The starting design is a 113-residue nanobody that lies against the strands and adjoining loops of the Gsl2270 protein from Gloeobacter violaceus, using all three CDRs and part of its framework. All structures and outcomes described here are computed, and none has been tested experimentally.

Target sequence: MEDSSVHTTEQLKKGTVYRVLPDGHGFVQDVASKYQYVFSVTALQNYRGESVGELALRKGTEVHFRAVGDRVAYLELVH

Starting nanobody: DVQLQASGGGSVQAGGSLRLSCVASQNLLLFDIVGWYRQVPGSQRERVALIFREYALYAGSVEGRFTISRDNAKNSIYLQMNNLKPEDSAVYYCRAERSGYYWGQGTQVTVSS

Predicted structure:
Amino acid sequence: MEDSSVHTTEQLKKGTVYRVLPDGHGFVQDVASKYQYVFSVTALQNYRGESVGELALRKGTEVHFRAVGDRVAYLELVH
Amino acid sequence: DVQLQASGGGSVQAGGSLRLSCVASQNLLLFDIVGWYRQVPGSQRERVALIFREYALYAGSVEGRFTISRDNAKNSIYLQMNNLKPEDSAVYYCRAERSGYYWGQGTQVTVSS
């Protein structure tokens, strides 16, 4: 866990997709803390209703994300 | 309007086991995520484990030693803690999430060397 007061959304976290579920949910793992967060594809920047397969999300995909509690509030793919 | 009551804390020697329980005042099926957190004085609460759907996620420091589970018929969430270490000493809190967050009262776990 980083500094106790900075579990905020002021900076994007670096992470990787840990697991993808067929229903458009999944888990990302923070590279620094190793904590895992629940995401939905609807948190993706510019999400337009694509399926998981269309988004090419799979274990190991690099992402930047912002979290609130146990959930991803904002997610973007790293190219 | 949602109350969570945690129990099962206590003192134990290193290598020992404890089981924490958390009883919810409402049907657990209403919550998307349920979990356990812990806090050492002077630090932020840190996640220990959570359940989302059929999946349990664990902090790396407890993986393989702790098991989270729930019993929907009893509206209860459990944390089985095995092979306890002094660094596991903390106040443990259960939490449930639906549209907002609901916290239980803490239960103290103290592990002696």

The binder covers two neighbouring patches. In CDR2, F52, Y55 and L57 gather around target F27 on a largely hydrophobic surface, while R53 pairs with target D23 at its edge. The other patch is charged: target D70 meets binder Y37, R47 and R95, and target R71 forms salt bridges with binder D32 and E97. This design is the first lead.

## Design 1: D32Q/Y101W

D32 in CDR1 pairs with target R71, and Y101 in CDR3 hydrogen-bonds to the backbone of target V68. The D32Q/Y101W edits are predicted to be inconsequential. Q32 hydrogen-bonds to R71 and W101 rests against V68, so the new contacts may simply substitute for the old.

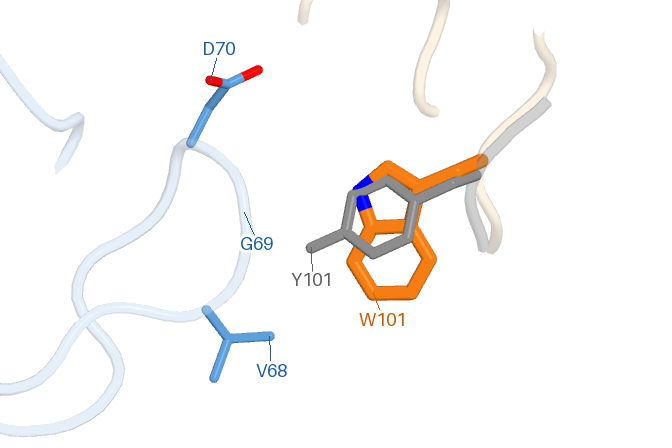
Y101W beside target V68, G69 and D70, with the old side chain gray, the new one orange and target residues blue. Dashes in these pictures mark polar contacts in a single prediction; the text follows the consensus of the predictions, so the two can differ.

## Design 2: F52G/L57M

In CDR2, F52 lies against target H25, F27 and V38, and L57 against target F27 and Q36. Relative to the current lead, F52G/L57M is predicted to bind far worse. No reliable pose emerges. Loss of the aromatic ring is a plausible cause, though the edits are not separated.

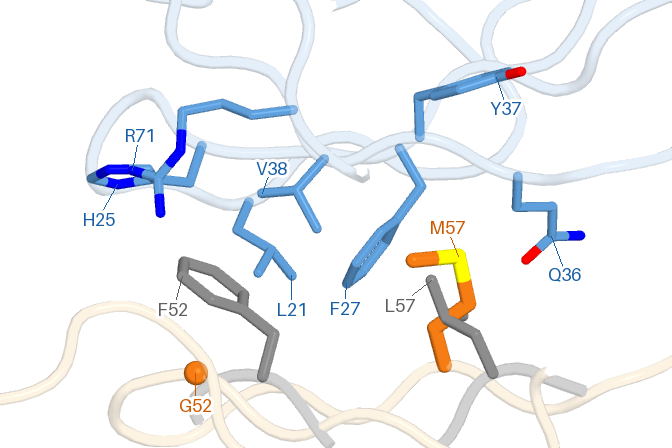
F52G/L57M with target H25, F27, Q36 and V38.

## Design 3: F52Y/R53E

These edits add a hydroxyl to the F52 ring over target F27 and reverse the charge of R53, which bonds to target D23 and H25. With both introduced, predicted affinity holds steady. The pose shifts: Y52 keeps its packing, reaches target L21 and hydrogen-bonds to H25, while E53 finds no lasting partner. The gains may offset the lost salt bridge.

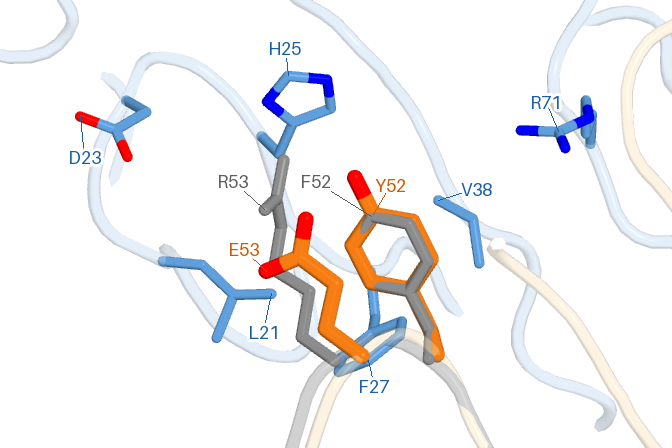
F52Y/R53E with target L21, D23, H25 and F27.

## Design 4: R53K

Lysine replaces the arginine that pairs with target D23 and hydrogen-bonds to target H25. The computed effect is negligible. K53 keeps the salt bridge and leans on H25, suggesting that either positive side chain can serve here.

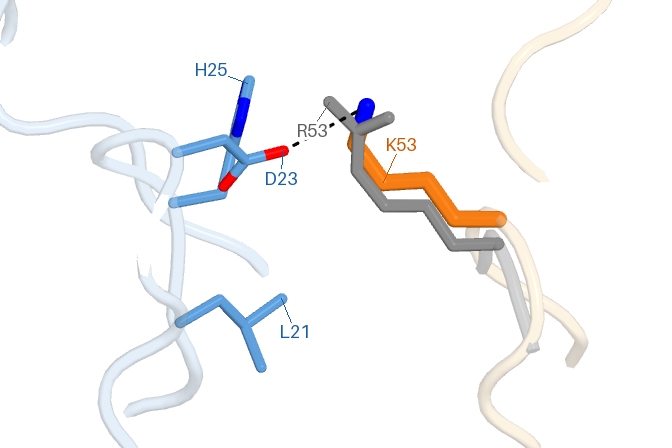
R53K with target L21, D23 and H25.

## Design 5: I33T

I33 in CDR1 touches target V38 and R71. Compared with the current lead, I33T is expected to bind about equally well. The smaller threonine only grazes R71, and binder Y101 loses its hydrogen bond to target V68, so these contacts seem dispensable in this setting.

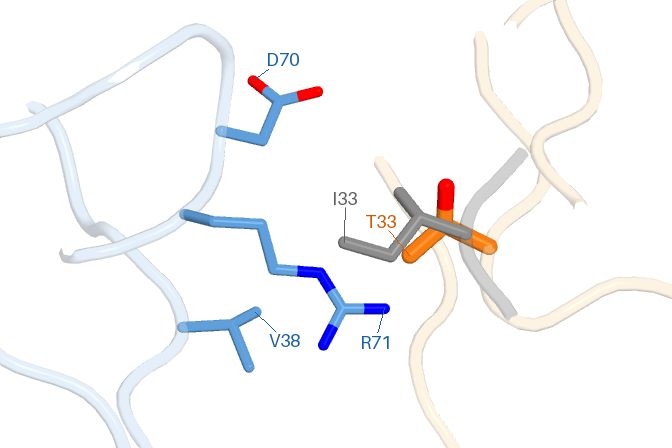
I33T with target V38, D70 and R71.

## Design 6: R98A

R98 in CDR3 has no persistent contact with the target. With alanine in its place, modelled affinity is essentially unchanged, and the starting design remains the current lead. A98 just brushes target R71; the long arginine apparently contributes little.

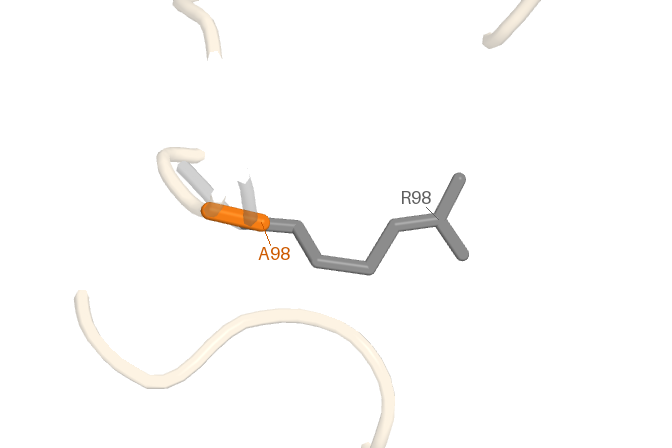
R98A, with no target residue near enough to be drawn.

## Design 7: E97Q/R98A

Removal of the unengaged R98 side chain is now combined with an edit at E97, which pairs with target R71 but also lies near the negative target D70. E97Q/R98A is predicted to be beneficial and becomes the current lead.

Q97 hydrogen-bonds to the backbone of target V68 and D70 and contacts G69 between them, while the backbone of binder A98 bonds to target R71. Because R98A alone is neutral, E97Q is the likely driver, perhaps helped by the alanine. An amide removes the repulsion and can donate hydrogen bonds, which appears to outweigh the lost salt bridge.

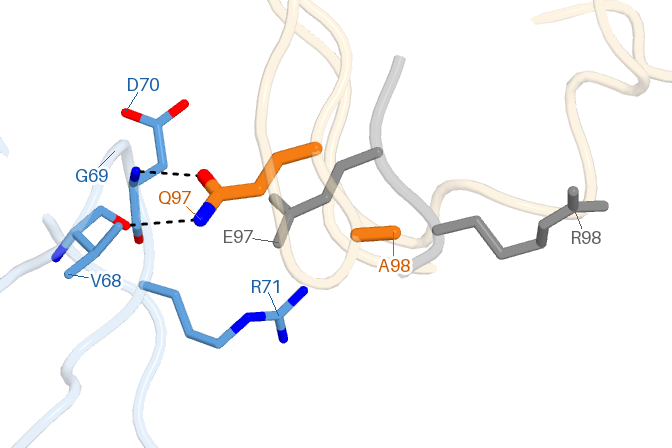
E97Q/R98A with target V68, G69, D70 and R71.

## Design 8: D32G/R53Y

D32 and R53 form salt bridges with target R71 and D23, respectively. Against the current lead, D32G/R53Y is predicted to bind much more weakly. Both bridges disappear, as does the backbone bond from binder A98 to R71. Earlier designs tolerate losing either bridge where a new hydrogen bond forms, so the double loss may be responsible, or glycine may loosen CDR1.

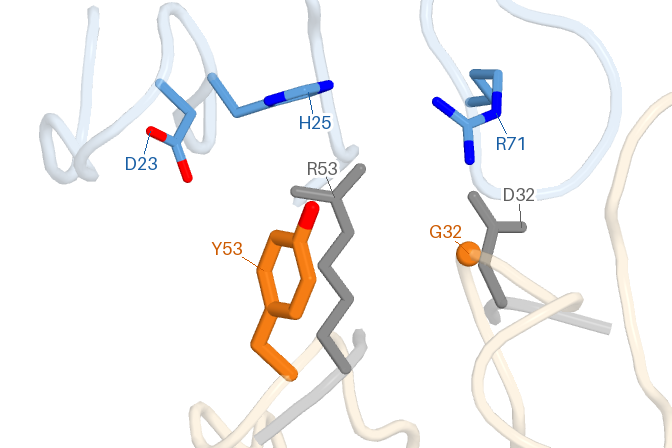
D32G/R53Y with target D23, H25 and R71.

## Design 9: F52W

In the current lead, F52 sits among target L21, H25, F27 and V38. With tryptophan introduced, predicted affinity rises, and the edit is carried forward. W52 retains those neighbours and also reaches target G26. Its larger ring system probably covers this mostly nonpolar surface more completely.

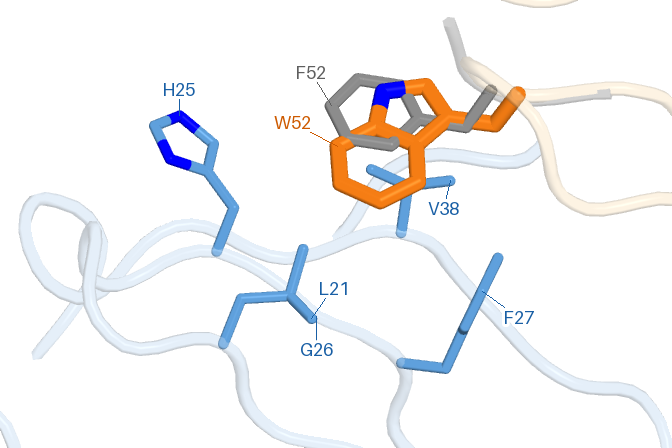
F52W with target L21, H25, G26, F27 and V38.

## Design 10: D32N/Q97K

D32 pairs with target R71, and Q97 bonds to the target backbone at V68 and D70. D32N/Q97K is computed to be strongly detrimental. Neither new residue holds a contact, and binder I33, W52 and R95 each lose some packing. Removing a negative charge and adding a positive one near R71 may be unfavourable, on top of the lost bonds.

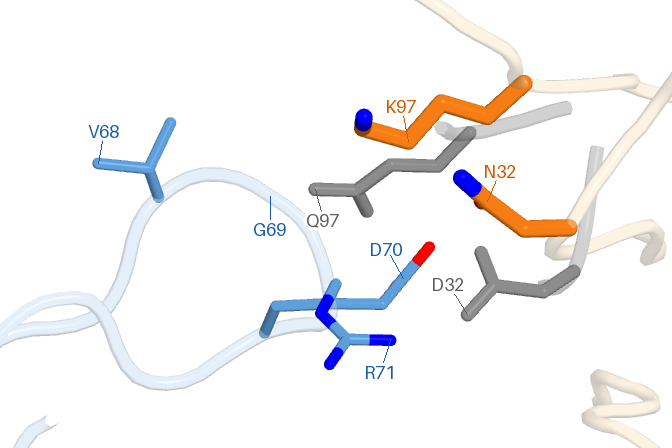
D32N/Q97K with target V68, G69, D70 and R71.

## Design 11: L50F/Y55N

In CDR2, L50 touches target D70, and Y55 spans target R19, L21 and F27. L50F/Y55N is expected to bind worse than the current lead. F50 adds contacts with target Q36 and V38, while N55 hydrogen-bonds to R19 and keeps F27 but loses L21. The cost could come from the missing ring at 55 or the added bulk at 50.

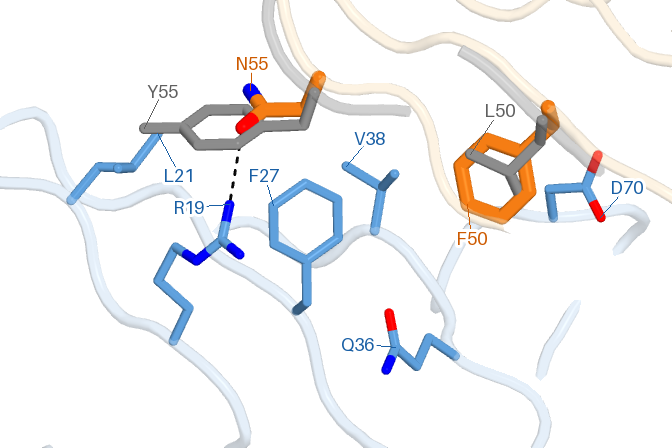
L50F/Y55N with target R19, L21, F27, Q36, V38 and D70.

## Design 12: L50F/Y55R

The same edit beside target D70 now accompanies arginine in place of Y55, the ring over target R19, L21 and F27. With this pair, predicted affinity falls steeply. R55 still touches F27, but loses L21 and puts a positive charge near R19. As the previous design shares L50F, that repulsion plausibly explains the larger drop.

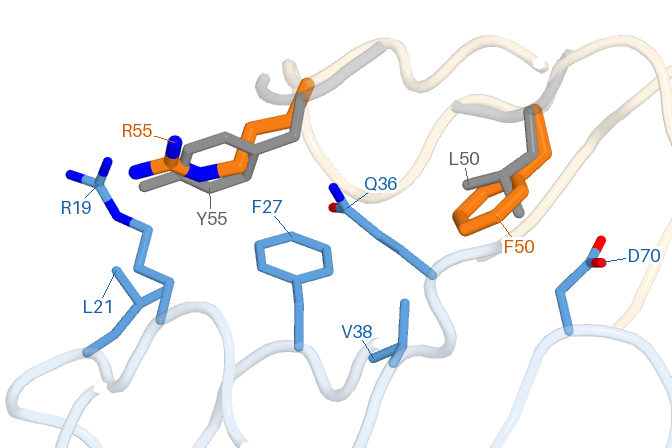
L50F/Y55R with target R19, L21, F27 and D70, the old binder superimposed on the new pose.

## Design 13: A98S

A98 hydrogen-bonds to target R71 through its backbone. A98S is predicted to make no real difference, and alanine stays. Serine makes the same bond, as might be expected of a contact that does not use the side chain.

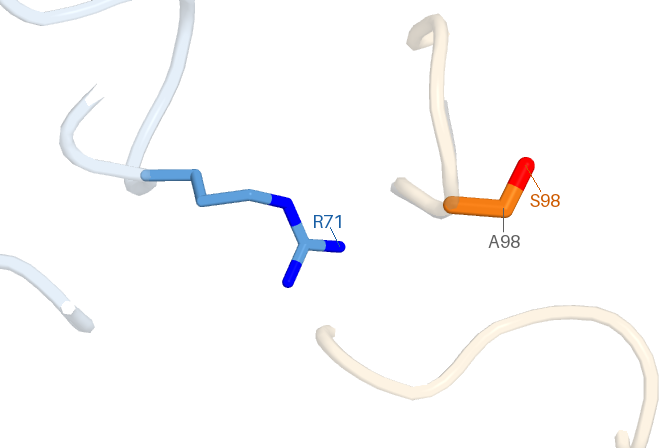
A98S with target R71.

## Design 14: Y55F/Q97E

Y55 covers target R19, L21 and F27, while Q97 bonds to the backbone of target V68 and D70. Relative to the current lead, Y55F/Q97E is modelled to bind far worse. F55 keeps the same neighbours. E97 regains its salt bridge with target R71, but gives up the backbone bonds and again sits close to D70. This points to the restored charge, although a role for the lost hydroxyl cannot be excluded.

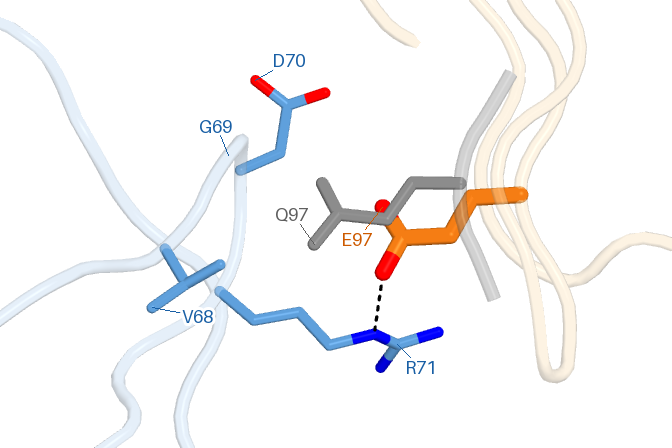
Q97E with target V68, G69, D70 and R71.

## Design 15: L29S/L57V

L29 in CDR1 has no stable target contact, whereas L57 rests on target F27 and Q36. With L29S/L57V introduced, predicted affinity rises, making this the current lead. S29 remains unengaged, V57 keeps both neighbours, and binder L50 now reaches F27. The shorter valine may let CDR2 settle differently, but the contacts do not establish which edit helps.

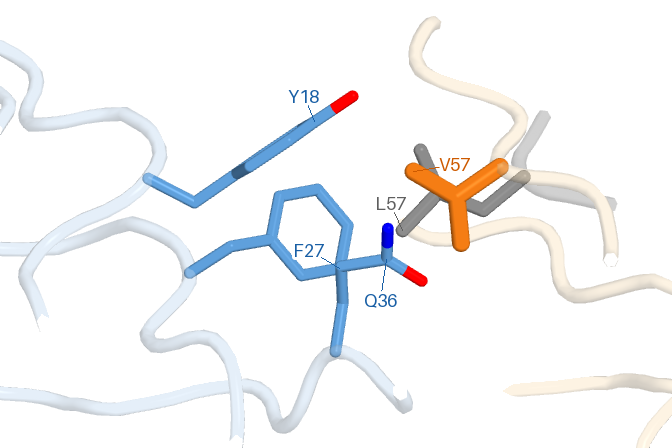
L57V with target Y18, F27 and Q36.

## Design 16: W52T/Y101F

W52 covers the patch around target F27, and Y101 lies against target V68 and G69. W52T/Y101F is predicted to be severely detrimental. The binder cannot be placed with confidence. As in design 2, losing the ring at 52 is the likely cause, though again a second edit accompanies it.

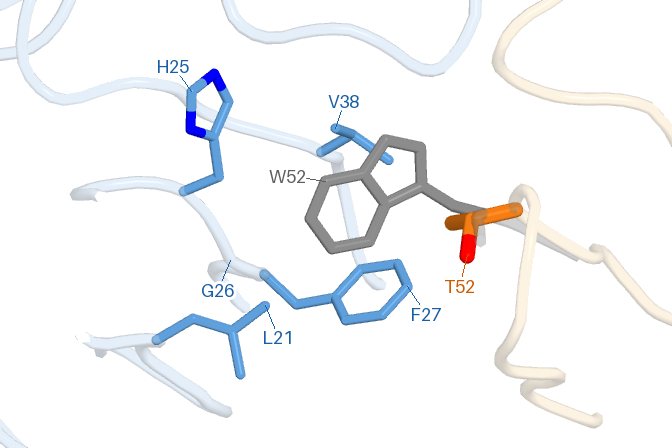
W52T with target L21, H25, G26, F27 and V38, the variant superimposed on the earlier pose.

## Design 17: I33A/Y55R

I33 contacts target V38, D70 and R71, and Y55 contacts target R19, L21 and F27. I33A/Y55R is expected to bind much worse than the current lead. Its pose is too uncertain to assign contacts. Repulsion from R19, as inferred in design 12, may be compounded by reduced packing at 33.

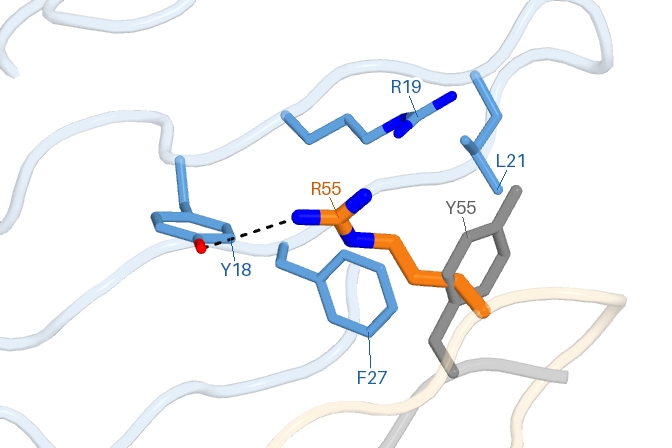
Y55R with target Y18, R19, L21 and F27.

## Design 18: R95Y

R95 in CDR3 touches target G69 and forms a salt bridge with target D70. With tyrosine there, computed affinity falls. Y95 lies against D70 but cannot complement its charge, which probably accounts for the loss.

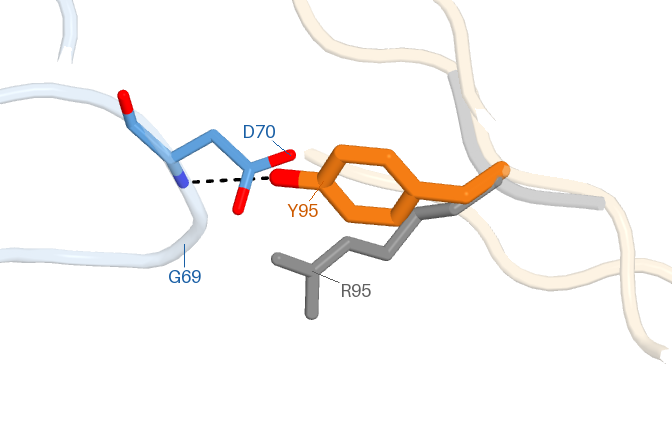
R95Y with target G69 and D70.

## The final design and the target's preferences

The best design overall is design 15, which carries L29S/F52W/L57V/E97Q/R98A. It has a confidently modelled interface and is predicted to bind far better than the start.

Final nanobody: DVQLQASGGGSVQAGGSLRLSCVASQNLSLFDIVGWYRQVPGSQRERVALIWREYAVYAGSVEGRFTISRDNAKNSIYLQMNNLKPEDSAVYYCRAQASGYYWGQGTQVTVSS

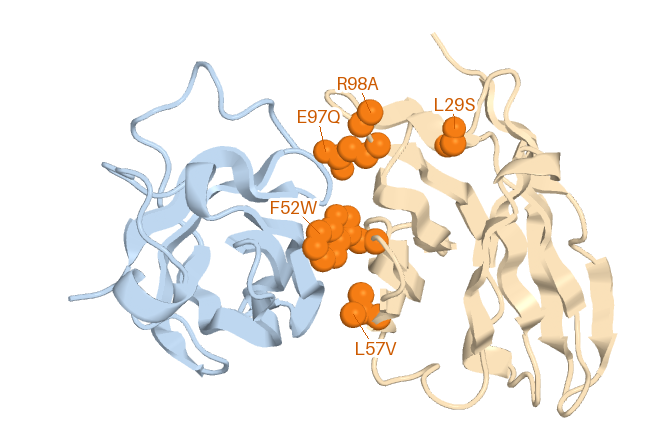
The final complex, with the target pale blue, the binder pale orange and side chains that differ from the start as orange spheres.

On the surface around target F27, the predictions favour a large aromatic residue at binder position 52, with tryptophan the best tried. They also favour keeping tyrosine at 55 and aliphatic residues at 50 and 57. At the target's D70 loop, they favour arginine at binder position 95 and a neutral amide at 97 that bonds to the backbone. Binder Y37 and R47 also engage D70, though neither is varied, and position 32 appears to need a side chain that can bond to target R71.

Binder positions 33, 53 and 98 tolerate some change. The features to avoid, inferred mostly from paired edits, are a small residue at 52, a positive charge at 55 beside target R19, either charge at 97, and the simultaneous loss of the salt bridges at 32 and 53.